User: The target is a tetratricopeptide repeat protein from Bacteroidota.

Target sequence: MASFERIEQIKTFLEKTPEDAFLNYALAIEYIALNKDDEAKSIFVKLIEVQPDYFATYYHLAKLYEREANDSKAIATYEAGINVTKRLGEKHALSELSAALEELTF

Starting binder: SEAEEELIEEFASRNPEMVNFFFDLVKDALKEEGKEATDEEIEKLLVKYLKGEIHGIEDLVEYYLEIVEEEEEEQ

A model of the two together, with the target as the first chain:
Amino acid sequence: MASFERIEQIKTFLEKTPEDAFLNYALAIEYIALNKDDEAKSIFVKLIEVQPDYFATYYHLAKLYEREANDSKAIATYEAGINVTKRLGEKHALSELSAALEELTF
Amino acid sequence: SEAEEELIEEFASRNPEMVNFFFDLVKDALKEEGKEATDEEIEKLLVKYLKGEIHGIEDLVEYYLEIVEEEEEEQ
Repeated sequence: MASFERIEQIKTFLEKTPEDAFLNYALAIEYIALNKDDEAKSIFVKLIEVQPDYFATYYHLAKLYEREANDSKAIATYEAGINVTKRLGEKHALSELSAALEELTF
Repeated sequence: SEAEEELIEEFASRNPEMVNFFFDLVKDALKEEGKEATDEEIEKLLVKYLKGEIHGIEDLVEYYLEIVEEEEEEQ
């Protein structure tokens, strides 16, 4: 399957550059597609710890928390992402995070 | 730019499989949005990746749209 093949390619590249944020992010997205939410969550949590400014992480991690009905962690994650995207001037990402938070807390 | 071309050439000589992977990834992501990028457009995205400016797959689509918009403005 294409998703499994892509996972193996990403893992091979990560052997050379284990902290590459884009590759780790891409791996987590592939795990979500395979319904492996725990694996994806682990990667995203690590990404926030090591590279808190990699703002794409916040939306997806918050969505994972929503899927497991952990709304308090989802809210905290959206709020952290909103703070980061405000500081970085990333208006589109800020808008997406804000809308998701508003929808969850409405 | 000439500096960006040198960056791509150096990276590609040392990481040809990663460049091929990046091209395939971008083409797949854009195809899902009904878009098809030129090789030159994908090279511009690769430069952004190498500079650490890509913050997720969604950024690829957004930067692609910015590149296309700039091309249209230059006409």

Expert: All the structures and binding effects that follow are computed predictions, not measurements.

User: Tell me if tyrosine in place of the binder's His55 compromises binding.

Expert: It doesn't; it is predicted to strengthen it. Both side chains lie against the target's Tyr54 and Phe55, and the larger ring may suit that aromatic patch better. This loop edit joins the parent sequence.

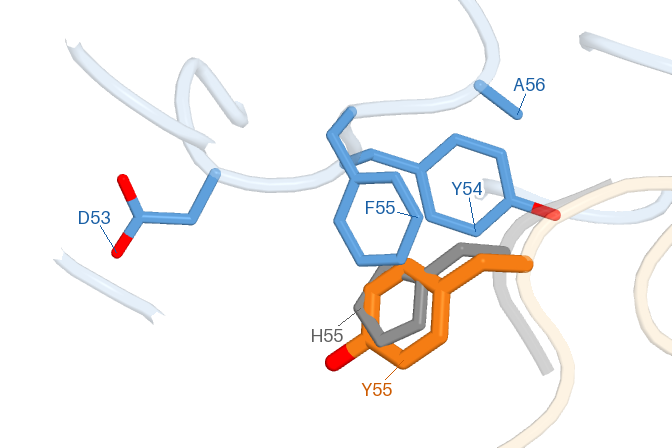
Tyrosine in place of His55 near the target's Tyr54 and Phe55, with the old side chain gray, the new orange and target residues blue. The close-ups each come from a single predicted structure, whose polar contacts are dashed; the description keeps to bonds found in a majority of the models.

User: Would serine in place of Gly56 tighten or loosen the grip?

Expert: Loosen it sharply, by prediction, leaving no reliable placement. The glycine backbone hydrogen-bonds to the target's Tyr54, and this loop may need a shape that only glycine adopts easily.

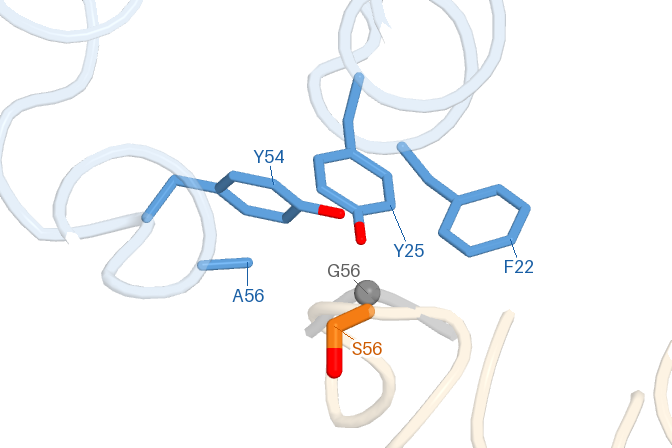
Serine in place of Gly56, with the target's Phe22, Tyr25, Tyr54 and Ala56.

User: Would ordering lysine in place of Asp28 give me a better binder?

Expert: No, a much worse one is predicted, with its position uncertain. Asp28, in helix 2, forms a salt bridge with the target's Arg6, which lysine would probably repel.

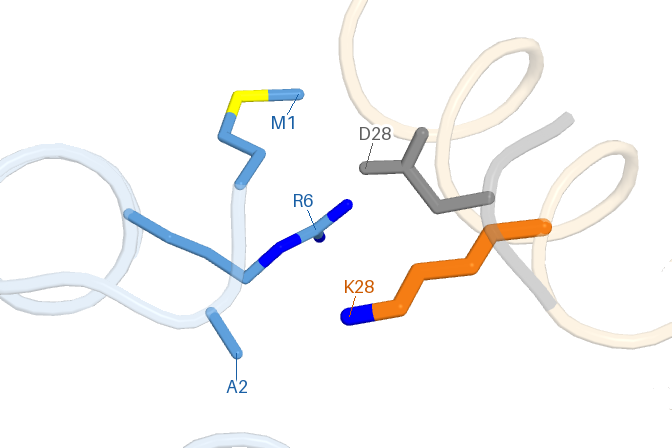
Lysine in place of Asp28, with the target's Met1, Ala2 and Arg6.

User: With alanine in place of Ile54, would the binder lose grip?

Expert: Yes, its modelled grip loosens greatly, and no dependable complex emerges. This loop isoleucine rests on the target's Phe22 and makes a backbone hydrogen bond to its Tyr54. Losing nonpolar bulk may matter in this parent sequence.

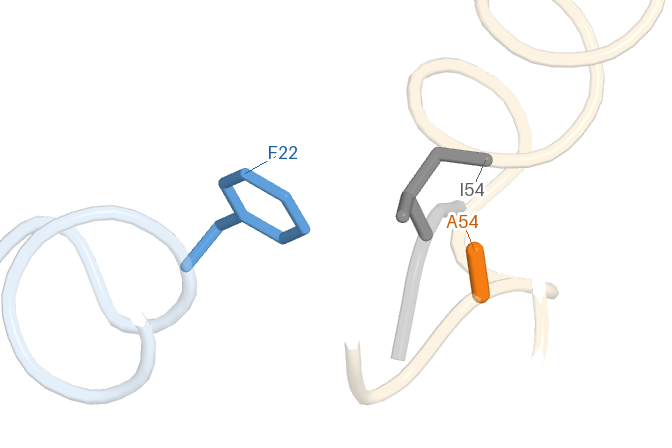
Alanine in place of Ile54, beside the target's Phe22.

User: Which direction does affinity move with glutamine in place of Glu58?

Expert: Steeply downward, as computed. In helix 4, glutamine trades a like-charge encounter with the target's Glu96 for a hydrogen bond, which sounds helpful. The binder's Leu25 loses touch with the target's Arg6, but the contacts don't explain so large a drop.

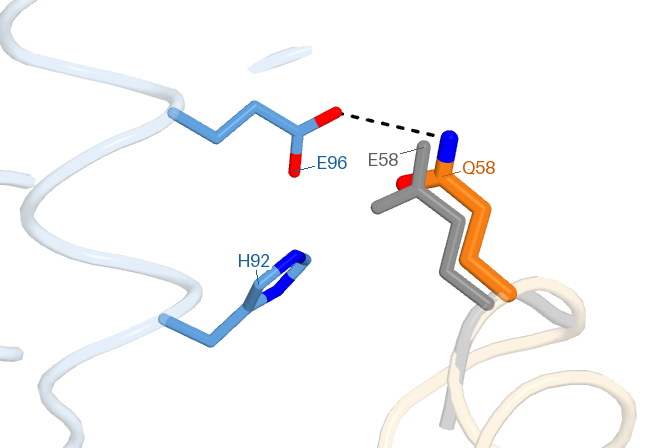
Glutamine in place of Glu58, with the target's His92 and Glu96.

User: Do lysine in place of Asp28 and serine in place of Gly56 together improve or spoil binding?

Expert: They are predicted to spoil it badly, as each does alone. No trustworthy arrangement remains to show the salt bridge to the target's Arg6 or the backbone bond to its Tyr54.

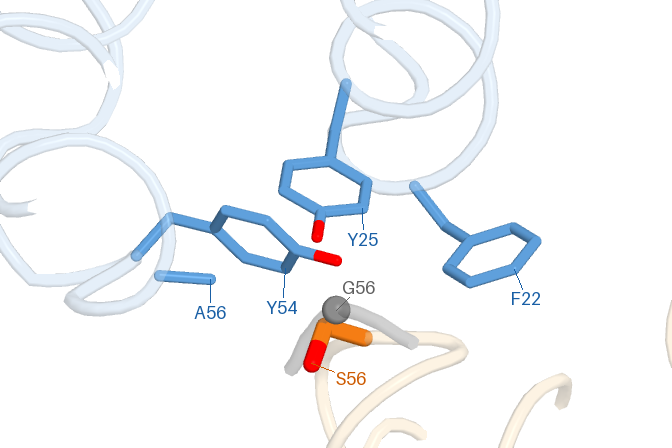
Serine in place of Gly56, laid onto the parent's pose, near the target's Phe22 and Tyr54.

User: Tell me if tryptophan in place of Met18, with methionine in place of Ile54, compromises binding.

Expert: Yes, predicted binding is severely compromised. Tryptophan, in helix 2, keeps the target's Phe13 and Leu23 and adds its Phe22. Met54 leaves that Phe22 and lies against the target's Tyr54 without the backbone bond, which the binder's Tyr55 takes over. Tyr55 also bonds to the target's Glu90, while the binder's Ile57 leaves the target's Tyr25. Neither edit can be singled out.

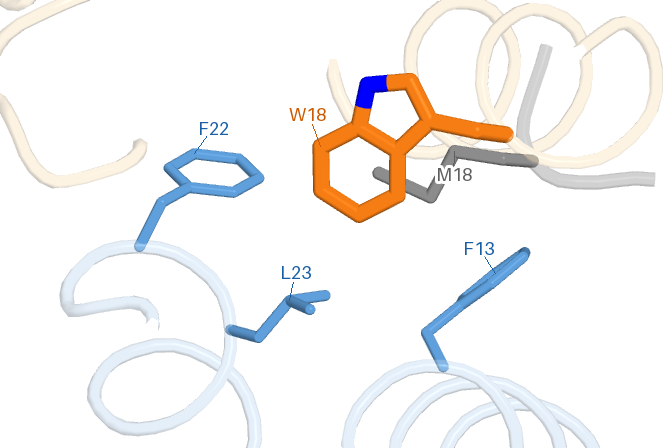
Tryptophan in place of Met18, with the target's Phe13, Phe22 and Leu23.

User: Would phenylalanine in place of Glu62 tighten or loosen the grip?

Expert: Loosen it, the prediction says. Glu62, in helix 4, touches and hydrogen-bonds to the target's His92, whereas phenylalanine finds no lasting partner. A polar side chain seems better suited.

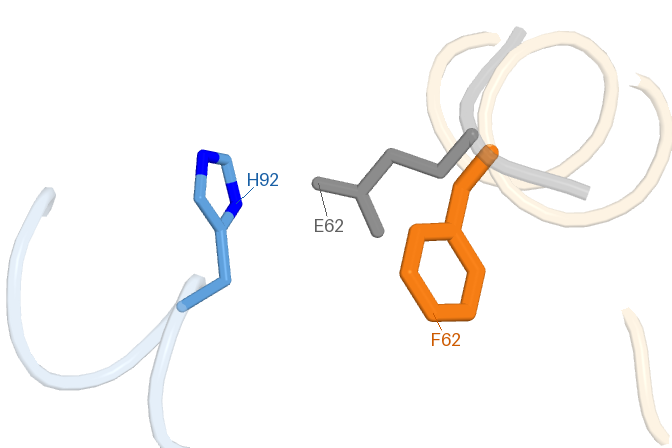
Phenylalanine in place of Glu62, beside the target's His92.

User: Would ordering leucine in place of Met18 give me a better binder?

Expert: No, a far worse one is expected. Methionine spans the target's Phe13 and Leu23, but leucine reaches only Phe13, and the binder's Leu25 loses the target's Arg6. A flexible, unbranched chain may fit best.

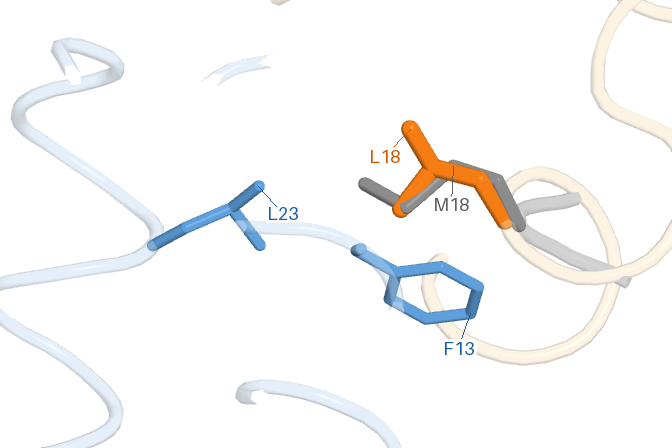
Leucine in place of Met18, with the target's Phe13 and Leu23.

User: With isoleucine in place of Leu25, would the binder lose grip?

Expert: No, its predicted grip stays about the same. From helix 2, either side chain meets the target's Arg6 and Phe22, so similar nonpolar bulk appears sufficient. The parent sequence keeps leucine.

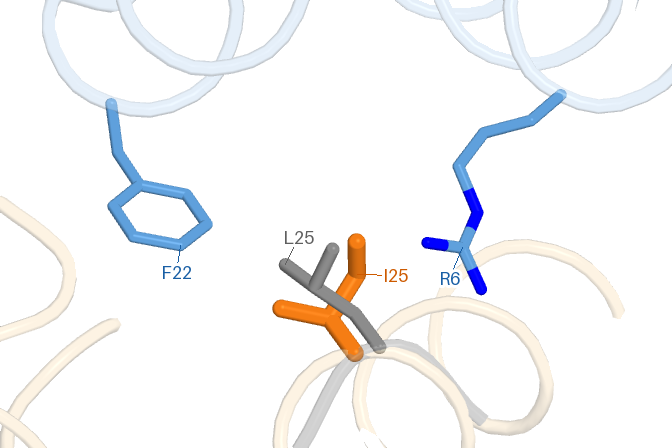
Isoleucine in place of Leu25, with the target's Arg6 and Phe22.

User: Which way does affinity move with lysine in place of Tyr49 and isoleucine in place of Glu58?

Expert: Far downward in the prediction, with no convincing bound structure. Tyr49, in helix 3, hydrogen-bonds to the target's Asp20 and leans on its Phe22, a double role lysine may fill poorly. Isoleucine removes the charge near the target's Glu96. Either edit could be responsible.

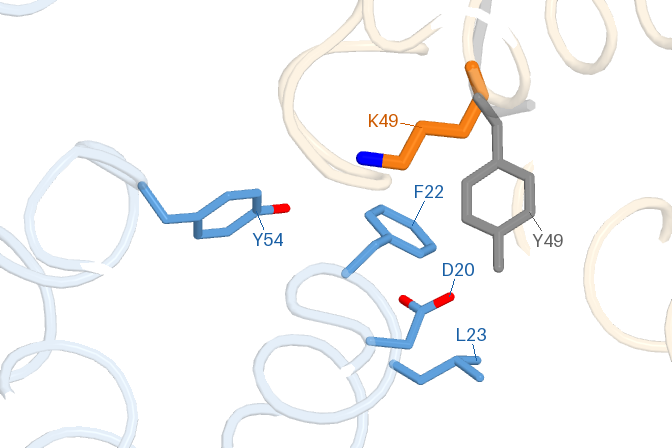
Lysine in place of Tyr49, laid onto the parent's pose, near the target's Asp20 and Phe22.

User: Does tyrosine in place of Phe21 improve or spoil binding?

Expert: It is predicted to spoil it badly, leaving the docking unresolved. Phe21, in helix 2, nestles among the target's Arg6, Gln9, Ile10 and Phe13, where there may be no room for a hydroxyl.

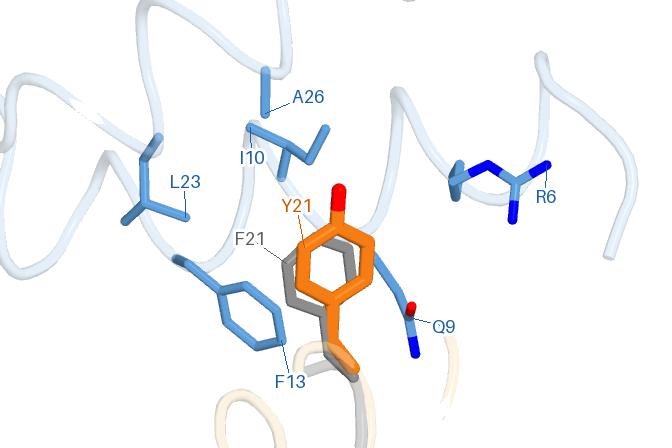
Tyrosine in place of Phe21, with the target's Arg6, Gln9, Ile10 and Phe13.

User: Tell me if alanine in place of Ile54, with arginine in place of Glu62, compromises binding.

Expert: It doesn't; modelled binding strengthens, and both edits enter the parent sequence. The binder shifts, and its Ile57 leaves the target's Tyr25. Ala54 retains isoleucine's contact with the target's Phe22 and backbone bond to its Tyr54. Arg62 rests against the target's His92, here without glutamate's hydrogen bond. Since alanine alone fares so poorly, arginine seems to compensate, though the contacts don't show how.

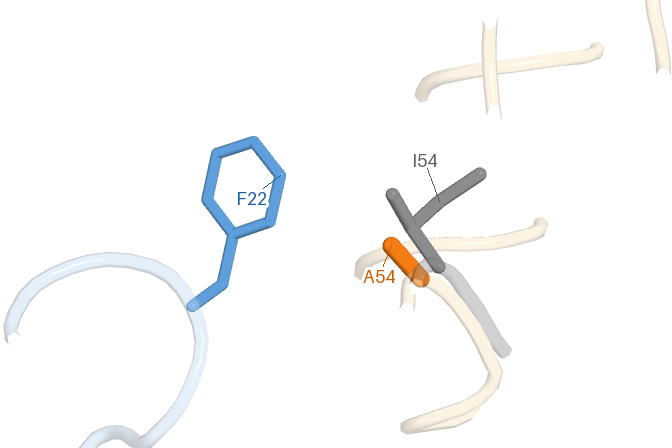
Alanine in place of Ile54, next to the target's Phe22.

User: Would glutamine in place of Glu41 tighten or loosen the grip?

Expert: Tighten it, as computed, so the edit is carried forward. Neither residue at this helix 3 position holds a contact with the target. Removing a charge from a very acidic binder might help indirectly.

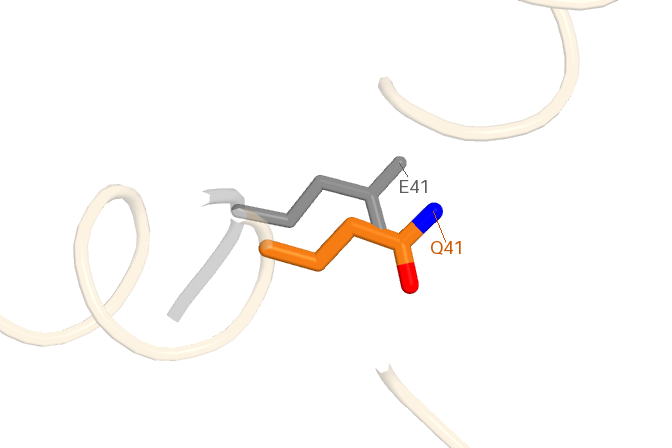
Glutamine in place of Glu41, with no target residue close enough to draw.

User: Would ordering leucine in place of Phe21 give me a better binder?

Expert: No, a much worse one by prediction. Leucine keeps the target's Gln9, Ile10 and Phe13 but misses Arg6, probably underfilling the site. The binder's Ala54 also loses the target's Phe22, although Ile57 regains the target's Tyr25.

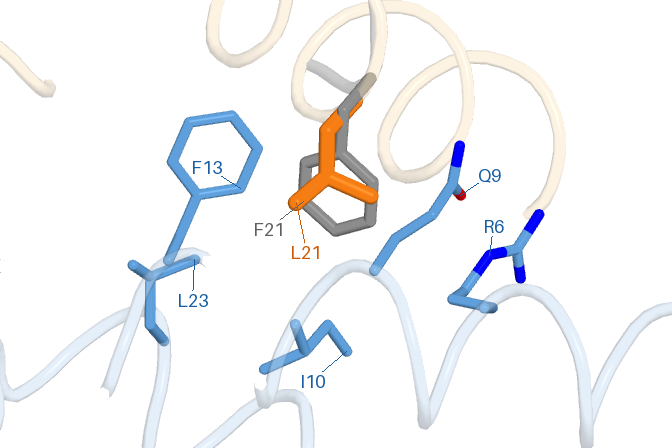
Leucine in place of Phe21, with the target's Arg6, Gln9, Ile10 and Phe13.

User: With leucine in place of the binder's Phe22 and arginine in place of Leu25, would it lose grip?

Expert: Yes, the predicted grip loosens drastically, with no settled placement. The binder's Phe22, in helix 2, only grazes the target's Phe22, while Leu25 contacts both that ring and the target's Arg6. Arginine there could be repelled, but the two edits aren't separated.

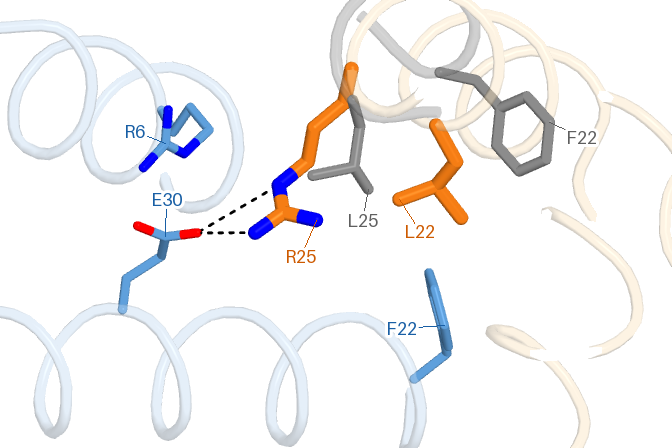
Arginine in place of Leu25 and leucine in place of Phe22, with the target's Arg6, Phe22 and Glu30.

User: Which way does affinity move with isoleucine in place of Met18 and glutamine in place of Glu58?

Expert: Sharply downward in the model. Ile18 still touches the target's Phe13 and Leu23, but Gln58 lacks the hydrogen bonds Glu58 makes in this parent to the target's Tyr25 and His60. The binder shifts, gaining contacts such as its Arg14 with the target's Asp20, while losing the Asp28 salt bridge and the Tyr49 hydrogen bond. Glutamine alone is harmful in an earlier parent, so isoleucine's share is unclear.

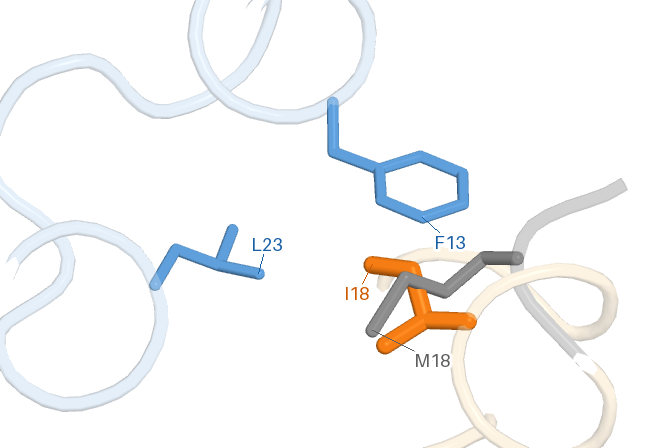
Isoleucine in place of Met18, with the target's Phe13 and Leu23.

User: Does phenylalanine in place of Leu60 improve or spoil binding?

Expert: It is expected to spoil it badly. Both residues reach the target's Phe22 from helix 4, but the bulkier ring seems to push the binder aside. Its Ala54 loses the target's Phe22 and Tyr54, and its Glu58 loses the bond to the target's Tyr25.

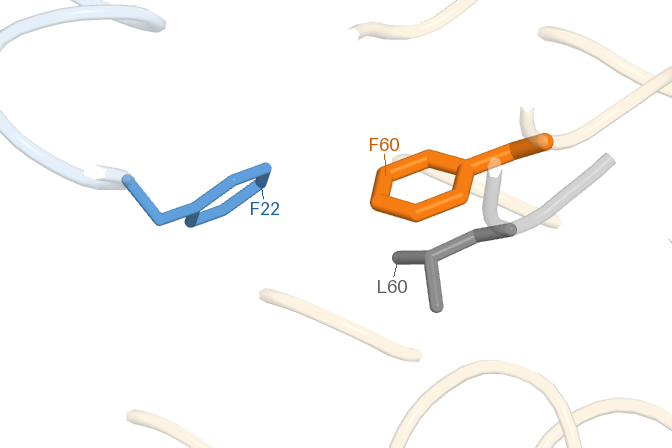
Phenylalanine in place of Leu60, beside the target's Phe22.

User: Which design comes out best, and what does this target want?

Expert: The best carries Gln41, Ala54, Tyr55 and Arg62, and is predicted to bind far better than the start, with a confidently modelled interface.

Final sequence: SEAEEELIEEFASRNPEMVNFFFDLVKDALKEEGKEATDEQIEKLLVKYLKGEAYGIEDLVRYYLEIVEEEEEEQ

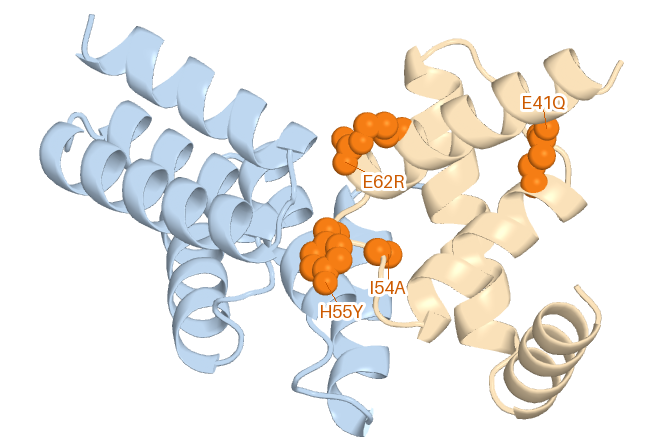
The final complex, with the target pale blue, the binder pale orange and the changed side chains as orange spheres.

The predictions favor a closely fitted nonpolar core. The binder's Phe21 and Met18 cover the target's Phe13 and its neighbors, while Leu25 (or isoleucine), Tyr49 and Leu60 surround the target's Phe22. In the loop, they favor Tyr55 against the target's aromatic pair, and Gly56 for its backbone bond.

Around that core, they favor Asp28 facing the target's Arg6, Glu58 bonding to its Tyr25 and His60, and a polar residue at binder position 62 beside its His92. Ala54 is favored only alongside Arg62, and Gln41 helps without direct contact.

They argue against positive charge facing the target's Arg6, serine at binder position 56, glutamine at 58, extra bulk at 60, phenylalanine at 62, and even conservative replacements for Met18 or Phe21.